# Shaping a nanobody against an SOS response-associated peptidase

The target, an SOS response-associated peptidase family protein from Paracoccaceae: MRNTRSPHWRPWLGPESRCLVPLTAFNEGSWLEPVDPGVVMFFAGIEVRGWRSVRRVRDGETEDDLFAFLTTTPSAEVAAIHEKAMPVVLTTQEEWQAWLTLPWPQAGALQRPLPDGTLRVAE

The starting nanobody: QVQLVESGGGLVQAGGSLRLSCAASGSIFSDYDMGWYRQAPGKQREVVATSPTTGIDIYADSVKGRFTISRDNDKNTVDLQMNNLKPEDTADYYCRAKQFGPHGRLRKYWGQGTQVTVSS

This is the structural model for those sequences.
């Protein structure tokens, strides 16, 4: 989700709906991993409770608890593989604590790409 | 299904210590992001500490340096060691297990809570 100003997302922008989803790499058409292998990464996630959807026509409407990731503009490495977005990835204790605890105006400031030079395309 | 049972709450003097324990039933404990949350009267439930499957523990600023989360995947427990307790730590403390599933699905389980009261 990129447009966090949309009224559609407003019920889930509070800290009670936030989560950190662990990852070691991610794929935007190519696999991307941290240049420094010691870096711990989490997606900035949002939990959506009671989401109603039709996953398959034969199953009809269902209600599930789901999670989604914030997205942002691409860093240089992601732009180089011709992608126009990347997931929001958090890599420091300060960012993880802020994402889990702060009101949206402060937590929303974390919706930004990783710094250029942080990622590489993996083989 | 996962069931979570907290224990170890009680009354303690400021500056004291308590150890909370959460026992999980079920065969999938190691796949869960475990956490401790608290709720003081009239306030929203807030995160205290989490132990994601990565092995990196994450703490709220208000408890960092005083509280330690630890998990034992063999015993299916997650504990919270609380030191240098302050009256503002008074709350109901809840254990939570969370699993990130395929297709963006999420499963969360909560314990019934254990009361901690810190007197001055």
């Amino acid at each position: 989700m990129r447009n966090t100003r949309s009224p559609h997302w407003r019920p889930w922008l509070g800290p009670e709906s936030r989560c950190l989803v662990p990852l070691t790499a991610f794929n935007e058409g190519s696999w991307l991993e941290p240049v420094d292998p010691g870096v711990v990464m989490f997606f900035a996630g949002i939990e959506v409770r009671g989401w109603r959807s039709v996953r398959r026509v034969r199953d009809g409407e269902t209600e599930d608890d789901l999670f989604a990731f914030l997205t942002t503009t691409p860093s240089a490495e992601v732009a180089a593989i011709h992608e126009k977005a990347m997931p929001v990835v958090l890599t420091t204790q300060e960012e993880w604590q802020a994402w889990l605890t702060l009101p949206w105006p402060q937590a929303g400031a974390l919706q930004r790409p990783l710094p250029d030079g942080t990622l590489r395309v993996a083989e | 299904q996962v069931q979570l049972v907290e224990s170890g709450g009680g009354l303690v003097q400021a500056g004291g210590s308590l150890r909370l324990s959460c026992a999980a039933s079920g065969s999938i404990f190691s796949d869960y992001d475990m956490g401790w949350y608290r709720q003081a009267p009239g306030k929203q439930r807030e995160v205290v500490a989490t132990s994601p499957t990565t092995g990196i523990d994450i703490y709220a600023d208000s408890v960092k340096g005083r509280f330690t989360i630890s998990r034992d995947n063999d015993k299916n427990t997650v504990d919270l060691q609380m030191n240098n307790l302050k009256p503002e730590d008074t709350a109901d403390y809840y254990c939570r297990a969370k699993q990130f599933g395929p297709h963006g699905r999420l499963r969360k389980y909560w314990g019934q809570g254990t009361q901690v009261t810190v007197s001055s």

Numbering is sequential along each chain, without an antibody scheme. The binder's CDR2 covers a hydrophobic patch around target F42 and the helix carrying W96. Its CDR3 lies along target strand residues D65 to F67, near acidic E47.

All structures and outcomes here are computed predictions, with no experiment behind them. Each mutant is made from the running best and compared with it, and its replacements carry forward only if it improves on that design.

## The helix and the acidic patch

Q: What does I58→F do in CDR2?

A: It is predicted to bind far worse. Binder I58 rests against target F42 and W96, whereas the mutant cannot be placed reliably. Phenylalanine is also hydrophobic, but its ring may be too bulky here.

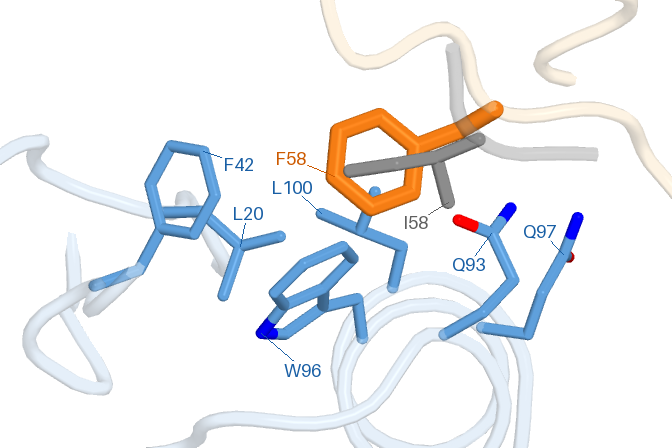
I58→F, with the old side chain gray, the new one orange, and target L20, F42, Q93, W96, Q97 and L100 blue. Dashes in these pictures mark polar contacts in a single prediction; some don't hold up in repeat predictions, and the text doesn't count them.

Q: How does D57→S + G101→K + K108→L fare across CDR2 and CDR3?

A: It underperforms badly in silico. Originally, binder D57 hydrogen-bonds through its backbone to target Q93, G101 grazes target F67, and K108 forms a salt bridge with target E47. With no dependable model of the mutant complex, the cause stays open.

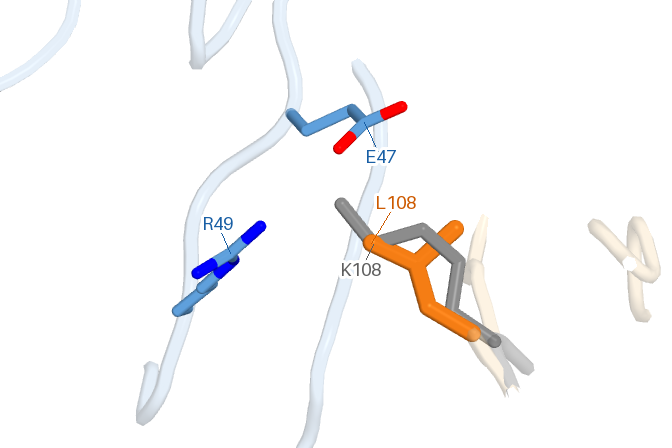
K108→L, overlaid on the earlier pose beside target E47 and R49.

Q: What about Y59→E in CDR2?

A: Predicted binding is about the same, so Y59 stays. Both residues hydrogen-bond to target Q97 through their backbone, which probably explains why such different side chains are tolerated.

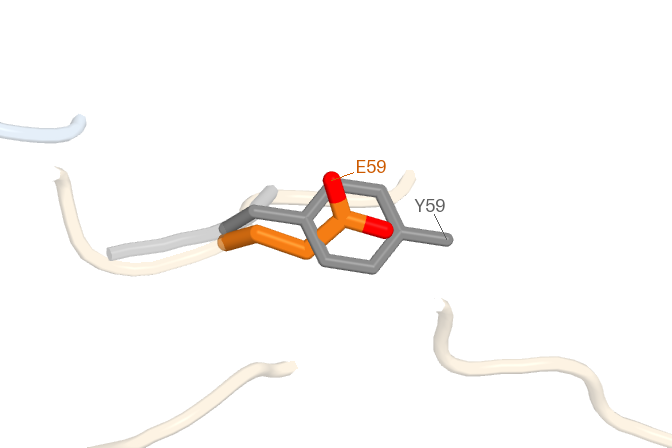
Y59→E, with no target residue near enough to draw.

Q: What follows from D57→N + K98→L + L106→I?

A: This combination is expected to hurt greatly, and its placement is uncertain. Binder D57 had its backbone bond to target Q93, while CDR3's L106 lay against target E47, D65 and L66. Leucine cannot keep binder K98's salt bridge to E47, a plausible cost that this mutant does not isolate.

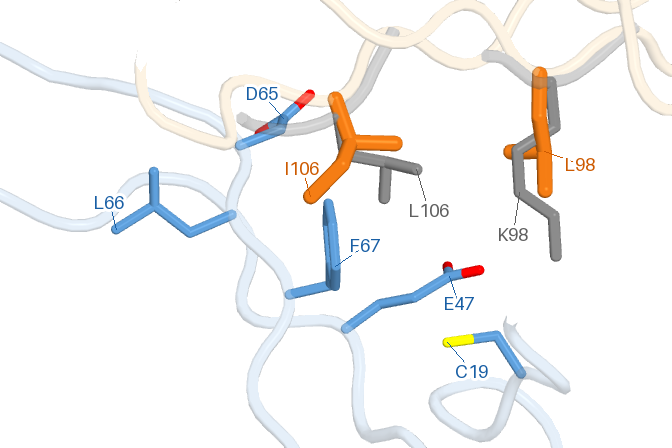
L106→I and K98→L, overlaid on the earlier pose near target E47, D65, L66 and F67.

## The strands and their surroundings

Q: How does D33→E + T53→D + F100→V, spanning all three CDRs, perform?

A: It is predicted to bind much worse, with no trustworthy bound arrangement. Binder D33 and T53 only brushed target L20 and P22, respectively, but F100 nestled among target C19, V21, P22 and F67. Valine may be too small to fill that space, though the other replacements could also matter.

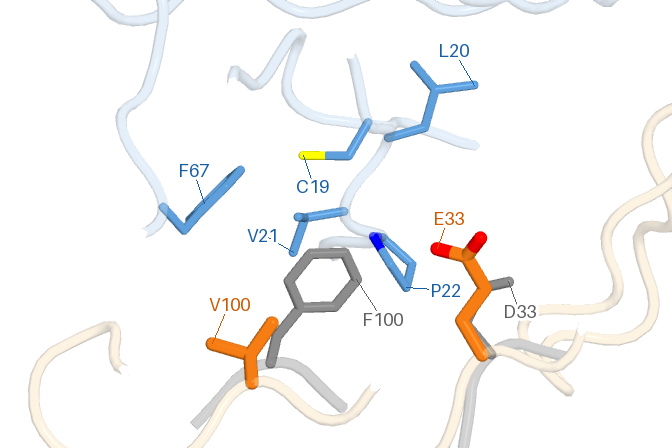
F100→V and D33→E with target C19, L20, V21, P22 and F67.

Q: And T54→F + R105→F + L106→N, in CDR2 and CDR3?

A: The mutant underperforms severely in silico and finds no convincing position. Binder T54 touched target P22 and F42, R105 skimmed target D64 to F67, and L106 lay along that strand. Crowding at 54 or lost hydrophobic contact at 106 could be responsible.

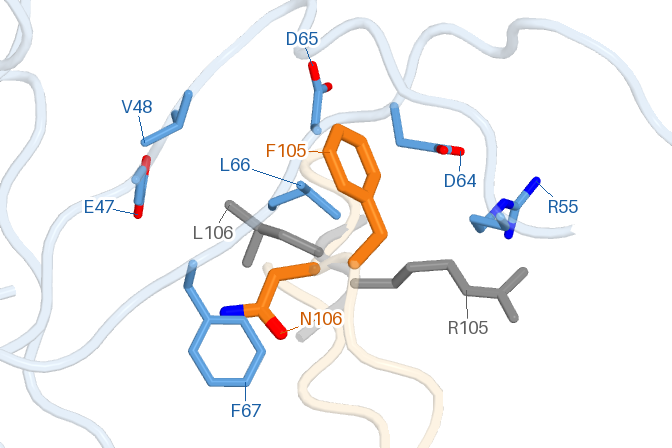
L106→N and R105→F, overlaid on the earlier pose near target E47 and D64 to F67.

Q: What happens with G104→M + L106→I + K108→A, all in CDR3?

A: It is predicted to bind better and becomes the running best. Binder M104 keeps glycine's backbone hydrogen bond to target F67 and adds side-chain contact with F67 and F69. Binder I106 preserves leucine's contacts, including a backbone bond to target D65. Binder A108 gives up the salt bridge to target E47 but also removes a positive charge near target R49. Elsewhere, binder I58 gains contact with target Q97. Covering the aromatic rings may help, but no replacement can take sole credit.

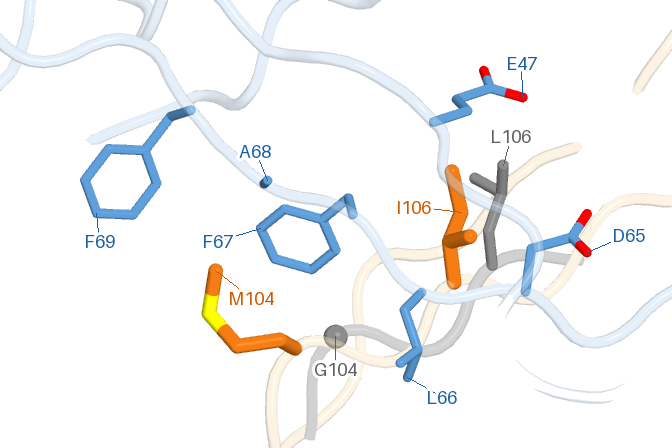
L106→I and G104→M with target E47 and D65 to F69.

Q: What does M34→F + D57→S do in CDR1 and CDR2?

A: It outperforms the running best in silico, and both replacements carry forward. Binder residue 34 makes no lasting target contact in either form, and S57 keeps the backbone bond to target Q93. Binder I56 now also reaches target F42. A subtle loop adjustment is possible, but the replaced residues' own contacts do not explain the gain.

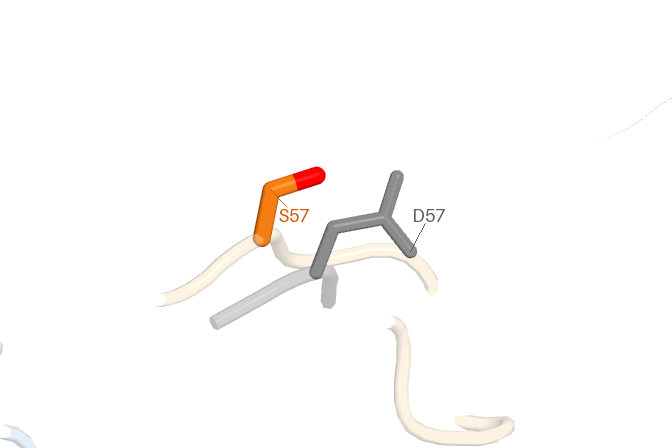
D57→S, with no target residue within drawing range.

Q: How does T54→S + R96→Q + I106→P fare?

A: It is expected to hurt considerably, and no reliable complex emerges. In the running best, binder T54 touches target V40 and F42, and CDR3's R96 forms a salt bridge with target E47. Glutamine removes that charge. Proline lacks a backbone NH and could disrupt the pairing of binder residue 106 with target D65.

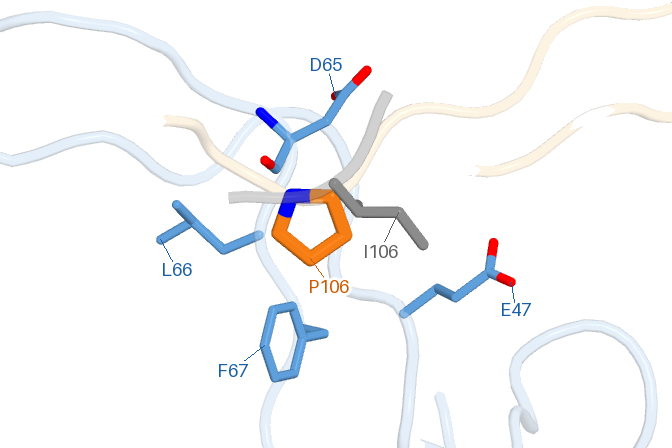
I106→P, overlaid on the earlier pose beside target E47, D65, L66 and F67.

Q: What about I58→F + R105→D + I106→E?

A: Predicted binding is far worse, and the placement is unresolved. Binder I58 sat against target W96, Q97 and L100, and phenylalanine here has already fared poorly alone. Binder R105 paired with target D64, while I106 lay beside target E47 and D65, so the new acids would probably be repelled.

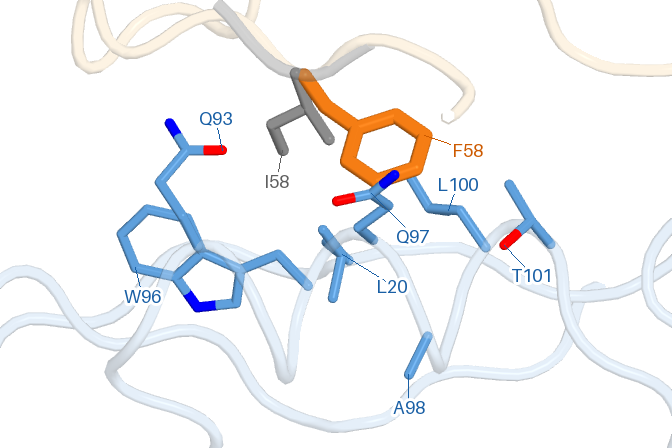
I58→F, overlaid on the earlier pose near target Q93, W96, Q97 and L100.

Q: What does M104→F do in CDR3?

A: It performs about equally in silico, so M104 remains. Both residues keep the backbone bond to target F67 and lie against F67 and F69, suggesting that either large hydrophobic side chain serves.

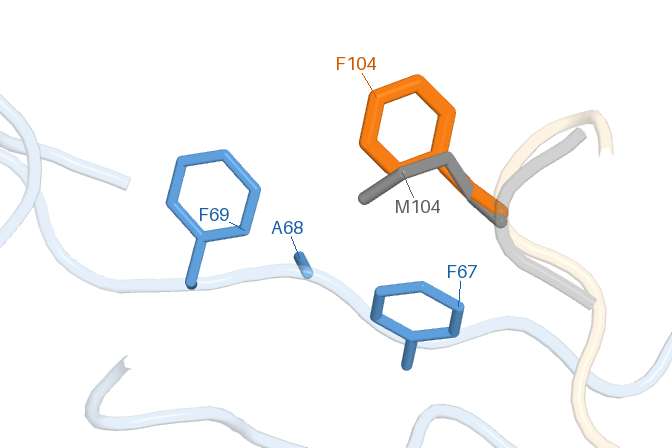
M104→F with target F67, A68 and F69.

## Around target P22 and F42

Q: How does T53→V fare in CDR2?

A: It is predicted to bind far worse, with no settled position on the target. Binder T53 only grazes target P22, so the contacts do not explain this. Valine has a similar shape but lacks the hydroxyl, which might support the loop's conformation.

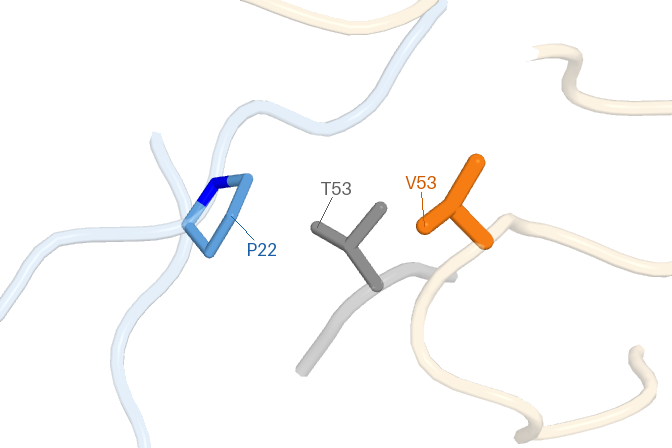
T53→V beside target P22.

Q: What follows from T53→K + K98→R + F100→V?

A: It underperforms by a wide margin in silico. Binder K53 has no consistent target contact. Binder R98 keeps the salt bridge to target E47 and adds a hydrogen bond to the backbone of target L20, while binder I106 gains contact with target F67. However, binder V100 retains only target V21, losing C19, P22 and F67. That loss, the removal of T53, or both may outweigh the additions.

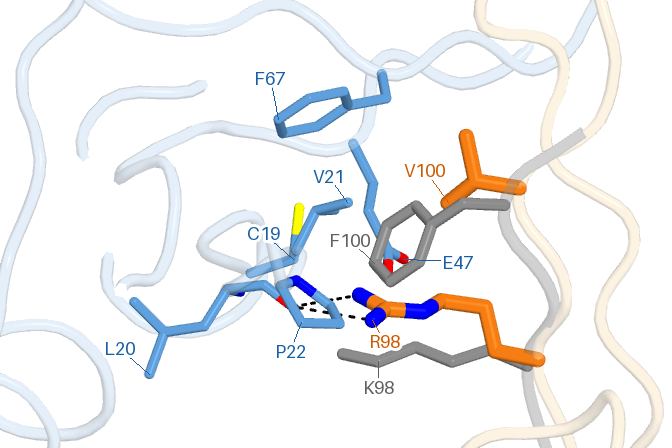
F100→V and K98→R with target C19 to P22, E47 and F67.

Q: And I56→W + F100→V?

A: The pair is expected to hurt greatly and yields no credible bound model. Binder I56 fitted against target F42 and W96, where tryptophan may be too large. Valine probably again underfills the site of binder F100, although it is never tested alone.

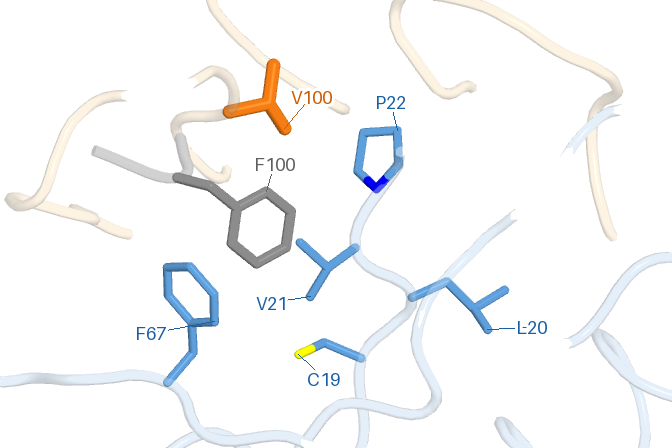
F100→V, overlaid on the earlier pose with target C19 to P22 and F67.

Q: What does I56→V do in CDR2?

A: It is predicted to bind better and becomes the running best. Binder V56 keeps isoleucine's contacts with target F42 and W96 and also meets V40. The shorter side chain may let the loop sit more snugly.

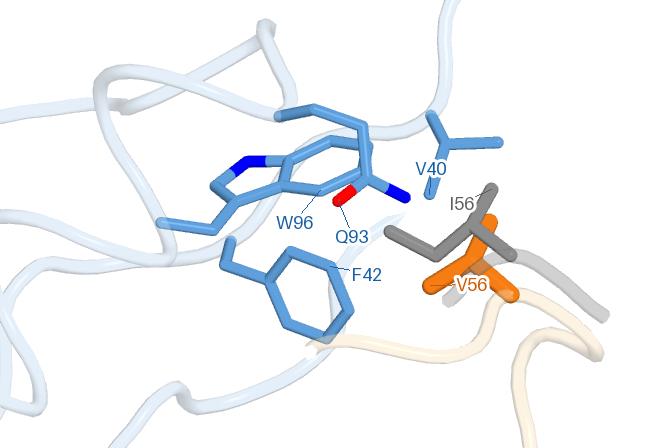
I56→V with target V40, F42, Q93 and W96.

## The whole interface

The best design overall carries M34→F + I56→V + D57→S + G104→M + L106→I + K108→A. It is predicted to bind far better than the start, with a confidently modelled interface.

Its sequence: QVQLVESGGGLVQAGGSLRLSCAASGSIFSDYDFGWYRQAPGKQREVVATSPTTGVSIYADSVKGRFTISRDNDKNTVDLQMNNLKPEDTADYYCRAKQFGPHMRIRAYWGQGTQVTVSS

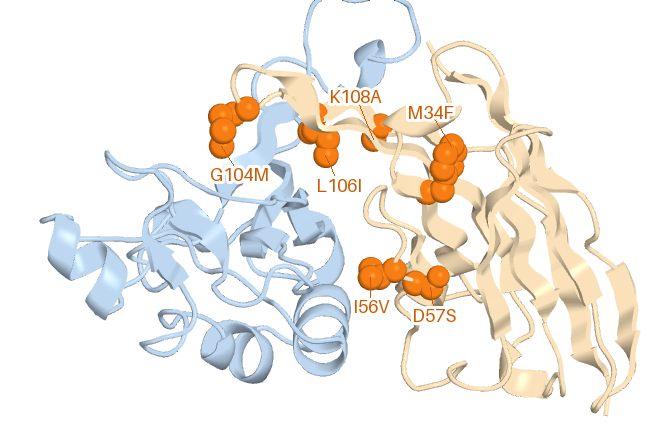
The final complex, with the target pale blue, the binder pale orange and side chains that differ from the start as orange spheres.

In the binder's CDR2, the predictions favor compact hydrophobic residues, V56 and I58, against the target surface formed by V40, F42, W96 and L100. They also favor keeping T53 despite its slight contact. Binder position 57 bonds through its backbone and accepts serine.

In CDR3, the favored design has aromatic F100 beside target V21 and P22, a large hydrophobic residue at 104 over target F67 and F69, and an aliphatic residue at 106. The backbones of 104 and 106 pair with the target strand. Positive binder residues meet target acids: R96 and K98 face E47, and R105 faces D64.

The clearest replacements to avoid are phenylalanine at binder position 58 and valine at 53. With less certainty, since the evidence comes from combined replacements, the predictions also discourage shrinking F100, enlarging 56, removing those positive charges, or placing proline or a polar residue at 106.